Interviewer: What chemical problem does this site pose?

Designer: The target, the poly(3-hydroxyalkanoate) polymerase subunit PhaE from a Chloroflexota bacterium, offers a largely helical surface where aromatic and aliphatic side chains lie among charged ones. A binder has to cover the greasy parts while accommodating the charges. Every structure and outcome here is computed, not measured.

Interviewer: The target sequence is: MKNSPDGQAPRDAQIGSDAAAESASERAALESVSTTLLMPGEDPSSPYIRDAEHWITVYSELYNFTVGILNRFRTEMAGLQKPAQEYLQSHDVVVHEEQIQRFAHRLAFWNRRLARLRARSGRAQTPTR

The starting design, a 77-residue minibinder, is: MARFLDRNGRRLTRFEAIELFREEHEERVERDFEELKRLIAAGAAPEAIRQVLRRLRILVEAFEEFLARARREERAA

The predicted pose of the binder on its target:
Amino acid sequence: MKNSPDGQAPRDAQIGSDAAAESASERAALESVSTTLLMPGEDPSSPYIRDAEHWITVYSELYNFTVGILNRFRTEMAGLQKPAQEYLQSHDVVVHEEQIQRFAHRLAFWNRRLARLRARSGRAQTPTR
Amino acid sequence: MARFLDRNGRRLTRFEAIELFREEHEERVERDFEELKRLIAAGAAPEAIRQVLRRLRILVEAFEEFLARARREERAA
Repeated sequence: MKNSPDGQAPRDAQIGSDAAAESASERAALESVSTTLLMPGEDPSSPYIRDAEHWITVYSELYNFTVGILNRFRTEMAGLQKPAQEYLQSHDVVVHEEQIQRFAHRLAFWNRRLARLRARSGRAQTPTR
Repeated sequence: MARFLDRNGRRLTRFEAIELFREEHEERVERDFEELKRLIAAGAAPEAIRQVLRRLRILVEAFEEFLARARREERAA
């Protein structure tokens, strides 16, 4: 009985409770990857160039790592039957795609802020215009 | 982690520590994908597959936590 579901759903209440719990878990995972979600200690109003450089490093590392996982999912999915592809896409791949969007958004924010902070410090932006 | 050292006891830079942490976690990603492939081929129960998928999500969160902790330790020094 390898395909028996783990949730022995003895009655309607448990079936509904199991489905609601699974939906709540998926919703929580998607909310944790919102493009507006900040990391602990991230202050988007920081006046310090070092903070902007730090967060650029952090979000670059997270972006590249998560893209690597997503690329591996796509490689492994190419060899699977359609139902398995759809399962992975809806249950996990979408979470990584949303994380990548969050990291890219935060990275773009800090790159823009770094440029503003450098201009404010009076340092010449000396390359070609 | 109060500090990061290599096998020779030499202090790692923050960049080197990040690189080492990333490499270790990429090895875990590879093992998890190999397990995922094996479970799918064996027709494993959906819960076993979901546990592997959850571990892959957790690896990103662990990297995020490591990077946040490294910043906090730097400021405390």

Each replacement is made in the binder and compared with the parent, the best design so far. Does leucine 56 to isoleucine weaken or strengthen predicted binding?

Designer: Leu56, in the second helix, rests against the target's Phe73. The replacement strengthens predicted binding, and this variant becomes the parent. Ile56 touches both Phe73 and the target's Ile69, so its branched shape probably suits that hydrophobic patch better.

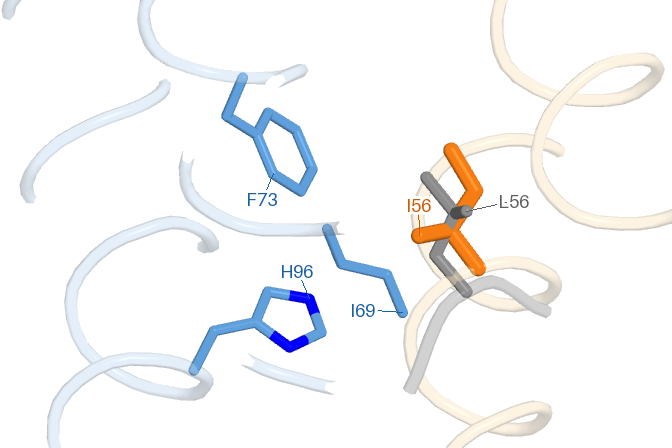
Leucine 56 to isoleucine near Ile69, Phe73 and His96, with the old side chain gray, the new one orange and target residues blue. Each close-up shows one of several predicted models, with close polar atoms joined by dashes; the discussion ignores those that don't recur across predictions.

Interviewer: Arginine 57 to glutamate, with arginine 71 to glutamine, would impair recognition. True?

Designer: On the target, Arg57 pairs with Asp92, hydrogen-bonds to the His91 backbone and touches Val95 and His96. Arg71 pairs with Asp51 and lies against His54 and Trp55. True, predicted recognition is badly impaired. Glu57 puts a negative charge beside Asp92, and Gln71 trades its salt bridge for a hydrogen bond to His54. New salt bridges elsewhere apparently cannot compensate, though neither replacement can be blamed individually.

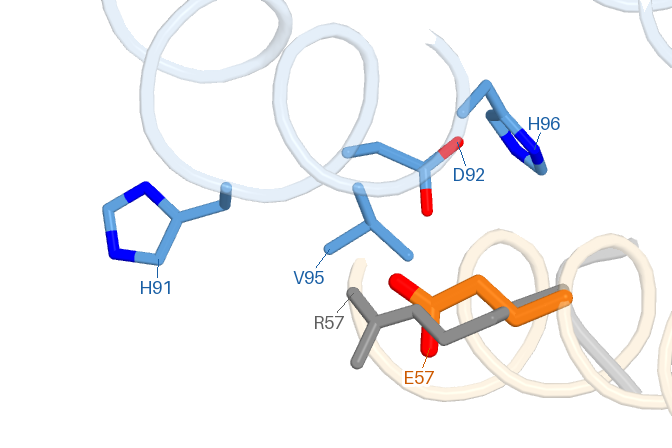
Arginine 57 to glutamate, with the target's His91, Asp92, Val95 and His96.

Interviewer: Is glutamate 64 to glutamine favourable?

Designer: Glu64 lies against the target's Met39 and Leu62 and forms a salt bridge with its Arg102. The prediction is strongly unfavourable, with no reliable placement of the binder. Losing the charge pair may matter in this parent, but that is uncertain.

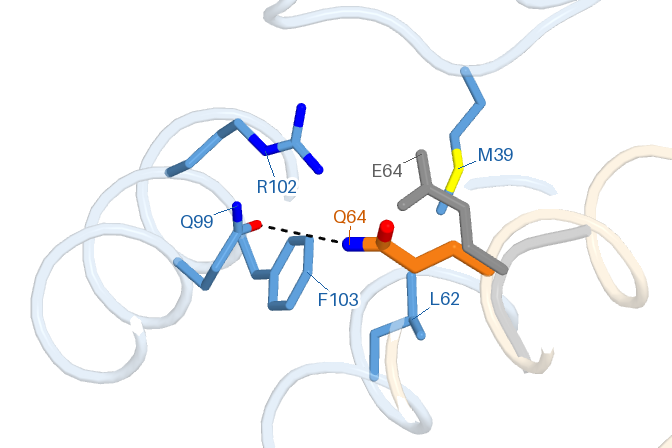
Glutamate 64 to glutamine, with the target's Met39, Leu62, Gln99, Arg102 and Phe103.

Interviewer: Is phenylalanine 33 to tryptophan expected to gain affinity?

Designer: Phe33, in the first helix, sits among the target's Ile69, Arg72, Phe73 and Glu76. No, predicted affinity falls sharply. No convincing complex emerges, perhaps because the larger ring does not fit a space suited to phenylalanine.

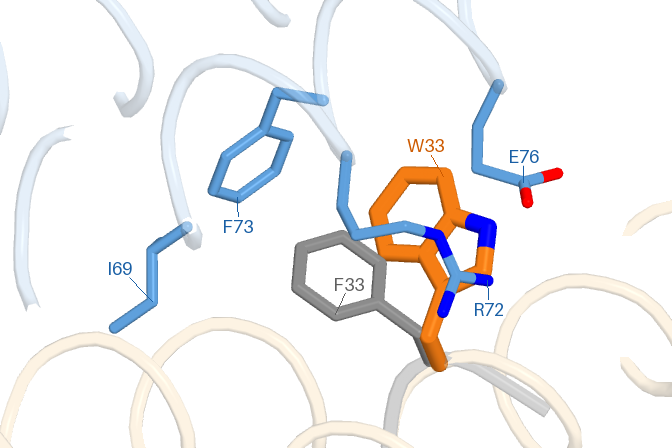
Phenylalanine 33 to tryptophan, laid onto the parent's pose, with the target's Ile69, Arg72, Phe73 and Glu76.

Interviewer: Rank leucine 67 to arginine against the parent.

Designer: Leu67 covers the target's Val58 and Leu62. The parent is predicted to bind far more strongly. The variant finds no dependable position, plausibly because burying a charge against those nonpolar residues is costly.

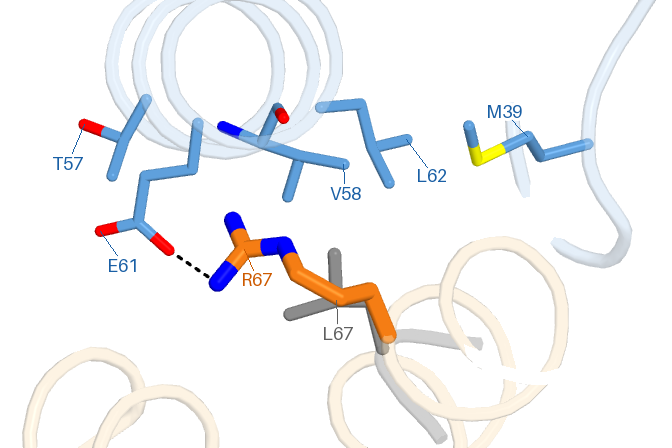
Leucine 67 to arginine, with the target's Met39, Thr57, Val58, Glu61 and Leu62.

Interviewer: Assess whether arginine 14 to tyrosine damages modelled binding.

Designer: Arg14, in the first helix, hydrogen-bonds to the target's His54. Predicted binding is stable, and the parent stays. Tyr14 also makes that bond and leans on the histidine, while the binder's Phe15 reaches the target's Thr57, without evident benefit.

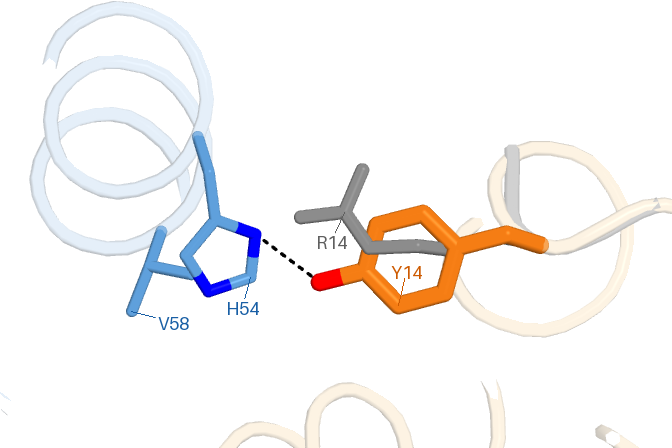
Arginine 14 to tyrosine, with the parent laid onto the new pose, beside the target's His54 and Val58.

Interviewer: Does glutamate 30 to arginine strengthen or weaken computed binding?

Designer: Glu30 forms a salt bridge with the target's Arg72. Predicted binding weakens greatly, leaving no trustworthy arrangement. The likely cause is that an attraction becomes a repulsion between two arginines.

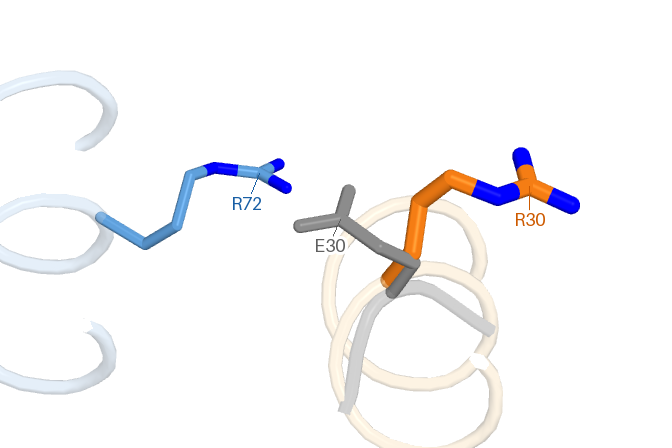
Glutamate 30 to arginine, laid onto the parent's pose, with the target's Arg72.

Interviewer: Alanine 68 to leucine would impair recognition. True?

Designer: Ala68, in the second helix, touches Pro40 in a target loop. Not true; predicted recognition improves, making this the new parent. Leu68 keeps Pro40 and reaches the target's Trp55, probably filling space that a methyl group leaves empty. Contacts also shift elsewhere, including loss of the bond from Arg57 to the target's His91.

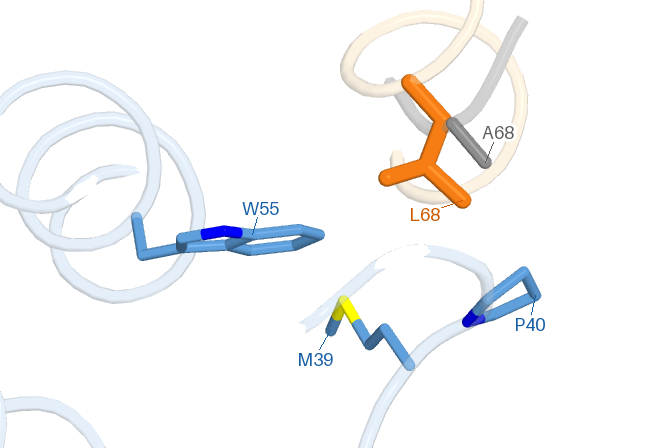
Alanine 68 to leucine, with the target's Met39, Pro40 and Trp55.

Interviewer: Is phenylalanine 33 to tyrosine, with leucine 53 to glutamine, a favourable change?

Designer: Phe33 contacts the target's Ile69, Arg72 and Phe73, while Leu53 contacts its Phe73 and Asp92. No, the pair is predicted to be very unfavourable. The binder sits differently, and neither new residue keeps a lasting contact. Added polarity around Phe73 is a plausible cause, but the two effects cannot be separated.

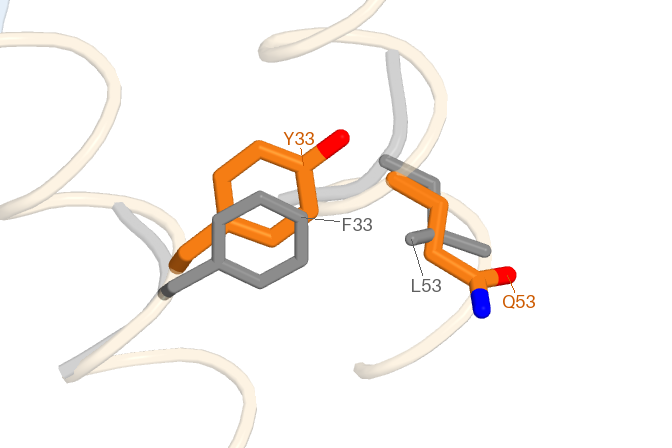
Phenylalanine 33 to tyrosine and leucine 53 to glutamine, with the parent laid onto the new pose and no target residue close enough to draw.

Interviewer: Does predicted affinity rise with phenylalanine 33 to proline plus phenylalanine 63 to glutamine?

Designer: Phe33 has those same partners, and Phe63 lies against the target's Glu61, Leu62 and Phe65. No, computed affinity drops steeply, and the binder cannot be placed with confidence. Both helices lose an aromatic contact, and proline may also distort the first. Any of these could be responsible.

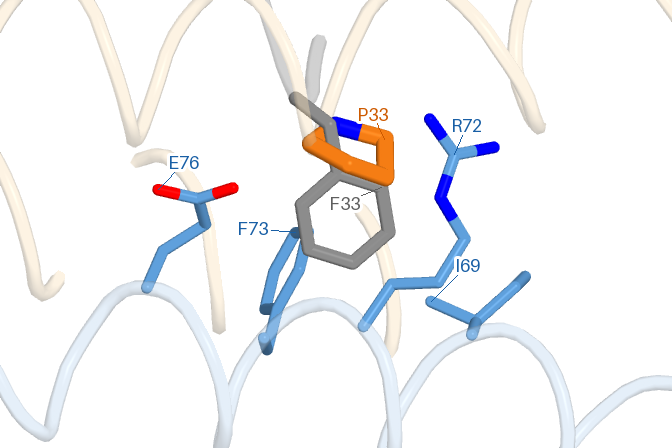
Phenylalanine 33 to proline, with the target's Ile69, Arg72, Phe73 and Glu76.

Interviewer: Which is predicted to bind more strongly, the parent or a variant with arginine 50 to isoleucine and isoleucine 56 to valine?

Designer: On the target, Arg50 pairs with Asp92, hydrogen-bonds to Tyr87 and touches Leu88 and His91. Ile56 spans Ile69 and Phe73. The parent is predicted to be stronger. Ile50 retains only a contact with Tyr87, and the shorter Val56 only Ile69, so either loss could contribute.

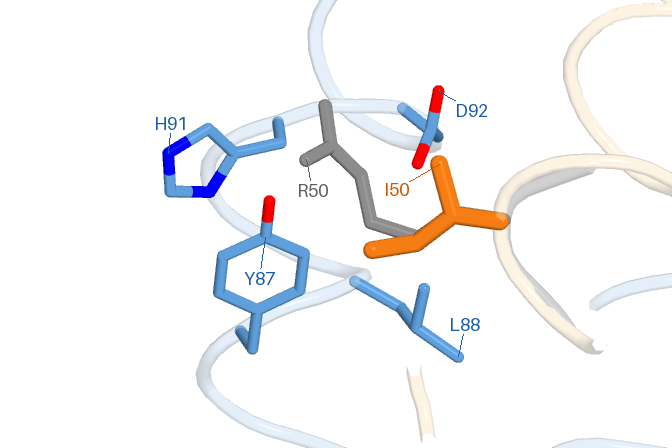
Arginine 50 to isoleucine, with the target's Tyr87, Leu88, His91 and Asp92.

Interviewer: Assess whether histidine 25 to leucine and isoleucine 58 to leucine together damage modelled binding.

Designer: His25 rests on the target's Phe65, while Ile58 has no consistent partner on the target. They don't; predicted binding improves, and both pass into the new parent. Leu25 stays on Phe65 and Leu58 still makes no steady contact. The binder's Leu53, Leu59 and Val60 pick up the target's Leu88, Phe65 and Phe103, respectively, as some other contacts fade. Leucine may suit Phe65 better than polar histidine, but neither replacement is tested alone.

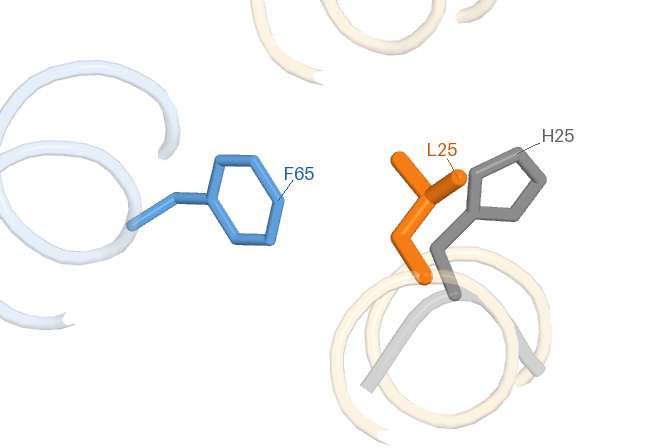
Histidine 25 to leucine, with the target's Phe65.

Interviewer: Are arginine 50 to glutamate and glutamate 64 to glutamine together expected to weaken or strengthen binding?

Designer: Arg50 now only grazes the target's Tyr87, and Glu64 touches its Met39 and Leu62. Neither; predicted binding is steady, so the parent stays. Glu50 hydrogen-bonds to Tyr87 but sits near the like charge of the target's Asp92, effects that may cancel. Gln64 keeps both contacts.

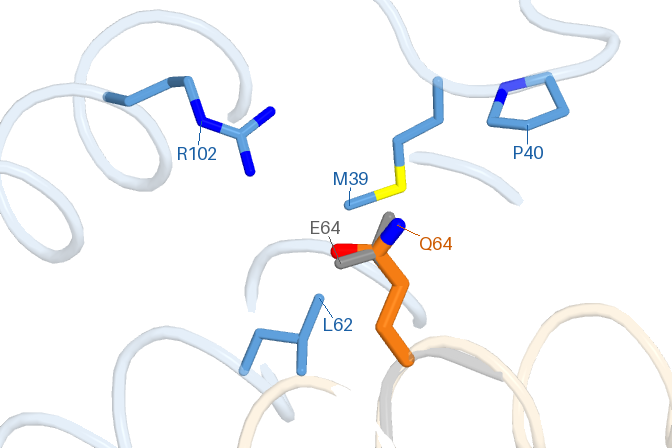
Glutamate 64 to glutamine, with the target's Met39, Pro40, Leu62 and Arg102.

Interviewer: Phenylalanine 63 to isoleucine would impair recognition. True?

Designer: Phe63 still meets the target's Glu61, Leu62 and Phe65. True, predicted recognition suffers severely, and no credible complex forms. Isoleucine is hydrophobic too, which suggests that the ring's size and flat shape matter.

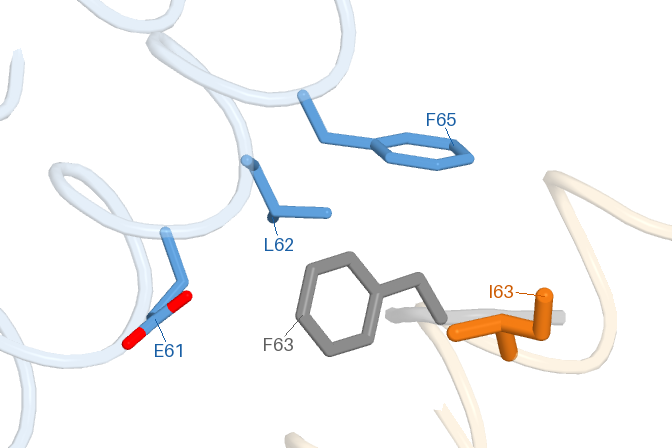
Phenylalanine 63 to isoleucine, laid onto the parent's pose, with the target's Glu61, Leu62 and Phe65.

Interviewer: Would leucine 68 to glutamate be favourable?

Designer: Leu68 bridges the target's Pro40 and Trp55. No, it is highly unfavourable in the prediction. Glu68 keeps Pro40 but loses Trp55, and the binder's Ile56 slips off the target's Phe73. A carboxylate at position 68 is probably a poor match for the proline and tryptophan rings.

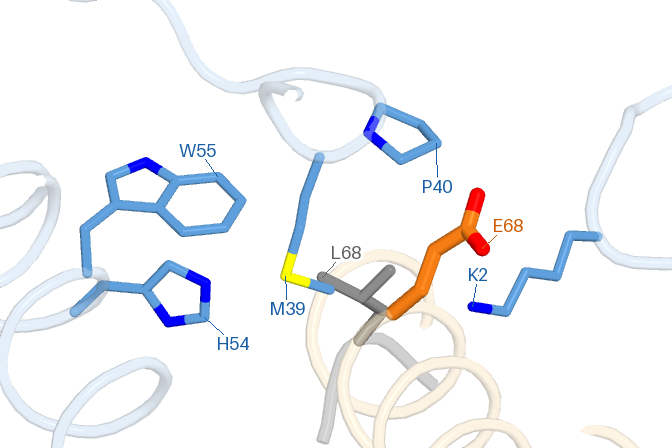
Leucine 68 to glutamate, with the target's Lys2, Met39, Pro40, His54 and Trp55.

Interviewer: Does glutamate 64 to glutamine alone raise computed affinity in this parent?

Designer: Here Glu64 touches the target's Met39 and Leu62, with no salt bridge to Arg102. No, predicted affinity is essentially unchanged, and the parent stays. Gln64 preserves both contacts. The same replacement was very costly earlier, so the charge seems to matter only in some parents, perhaps where it pairs with Arg102.

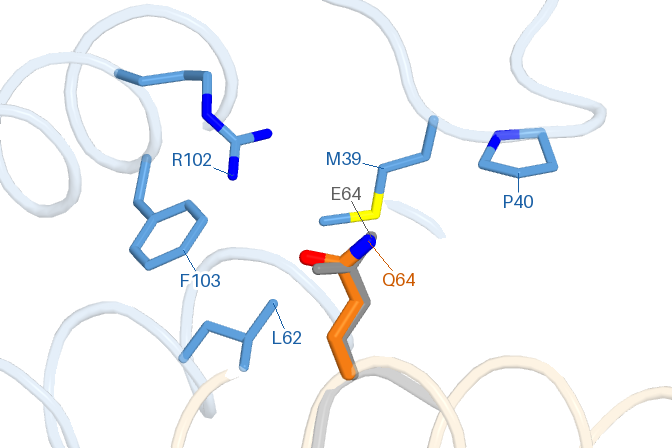
Glutamate 64 to glutamine, with the target's Met39, Pro40, Leu62, Arg102 and Phe103.

Interviewer: Rank alanine 2 to phenylalanine against the parent.

Designer: Ala2, in a loop at the binder's start, has no regular contact with the target. The two look equivalent in predicted binding, and the parent is kept. Phe2 finds no partner either, presumably being too far from the interface.

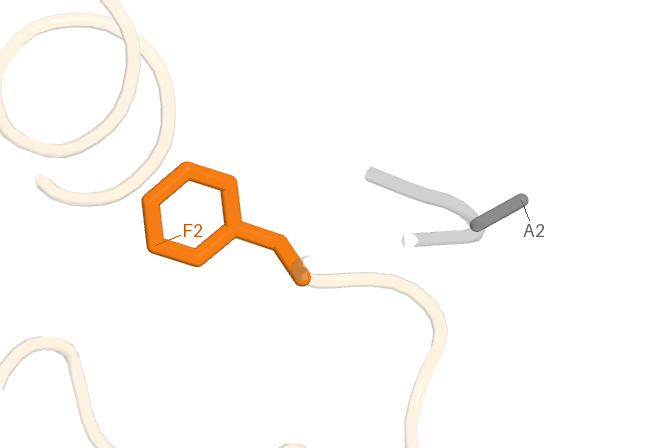
Alanine 2 to phenylalanine, with the parent laid onto the new pose and no target residue close enough to draw.

Interviewer: Which design comes out best overall?

Designer: The one carrying histidine 25 to leucine, leucine 56 to isoleucine, isoleucine 58 to leucine and alanine 68 to leucine. It is predicted to bind far better than the start, with a confidently modelled interface.

Its sequence is: MARFLDRNGRRLTRFEAIELFREELEERVERDFEELKRLIAAGAAPEAIRQVLRRIRLLVEAFEEFLLRARREERAA

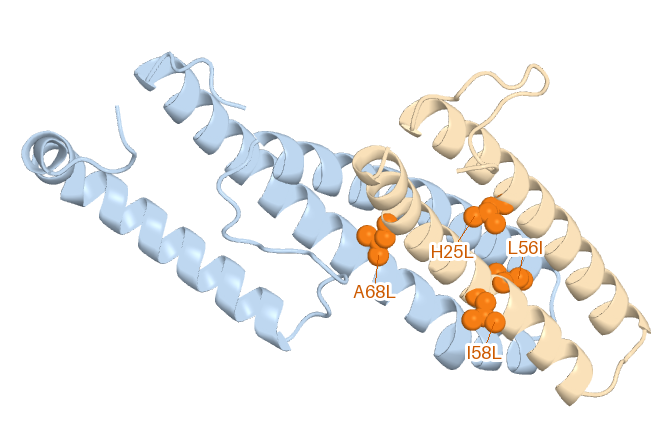
The final complex, with the target pale blue, the binder pale orange and side chains that differ from the start as orange spheres.

Interviewer: What does this target want from a binder?

Designer: The predictions favor a continuous hydrophobic face across both helices. Binder Phe33 and Ile56 cover the target's Ile69 and Phe73, with Leu53 also on Phe73. Binder Phe63 and Leu25 meet its Phe65, Leu67 covers its Val58 and Leu62, and Leu68 spans its Pro40 and Trp55.

Around that face, they favor complementary charges: binder Arg22, Arg57 and Arg71 opposite the target's Glu61, Asp92 and Asp51, and an acidic residue near its Arg72, a role filled by Glu30 at first and Glu34 in the final model. Binder positions 2 and 14 look tolerant, while 50 and 64 seem to depend on context. The predictions argue against replacing the phenylalanines at 33 or 63, putting charge at 67 or 68, and facing the target's Arg72 with another arginine.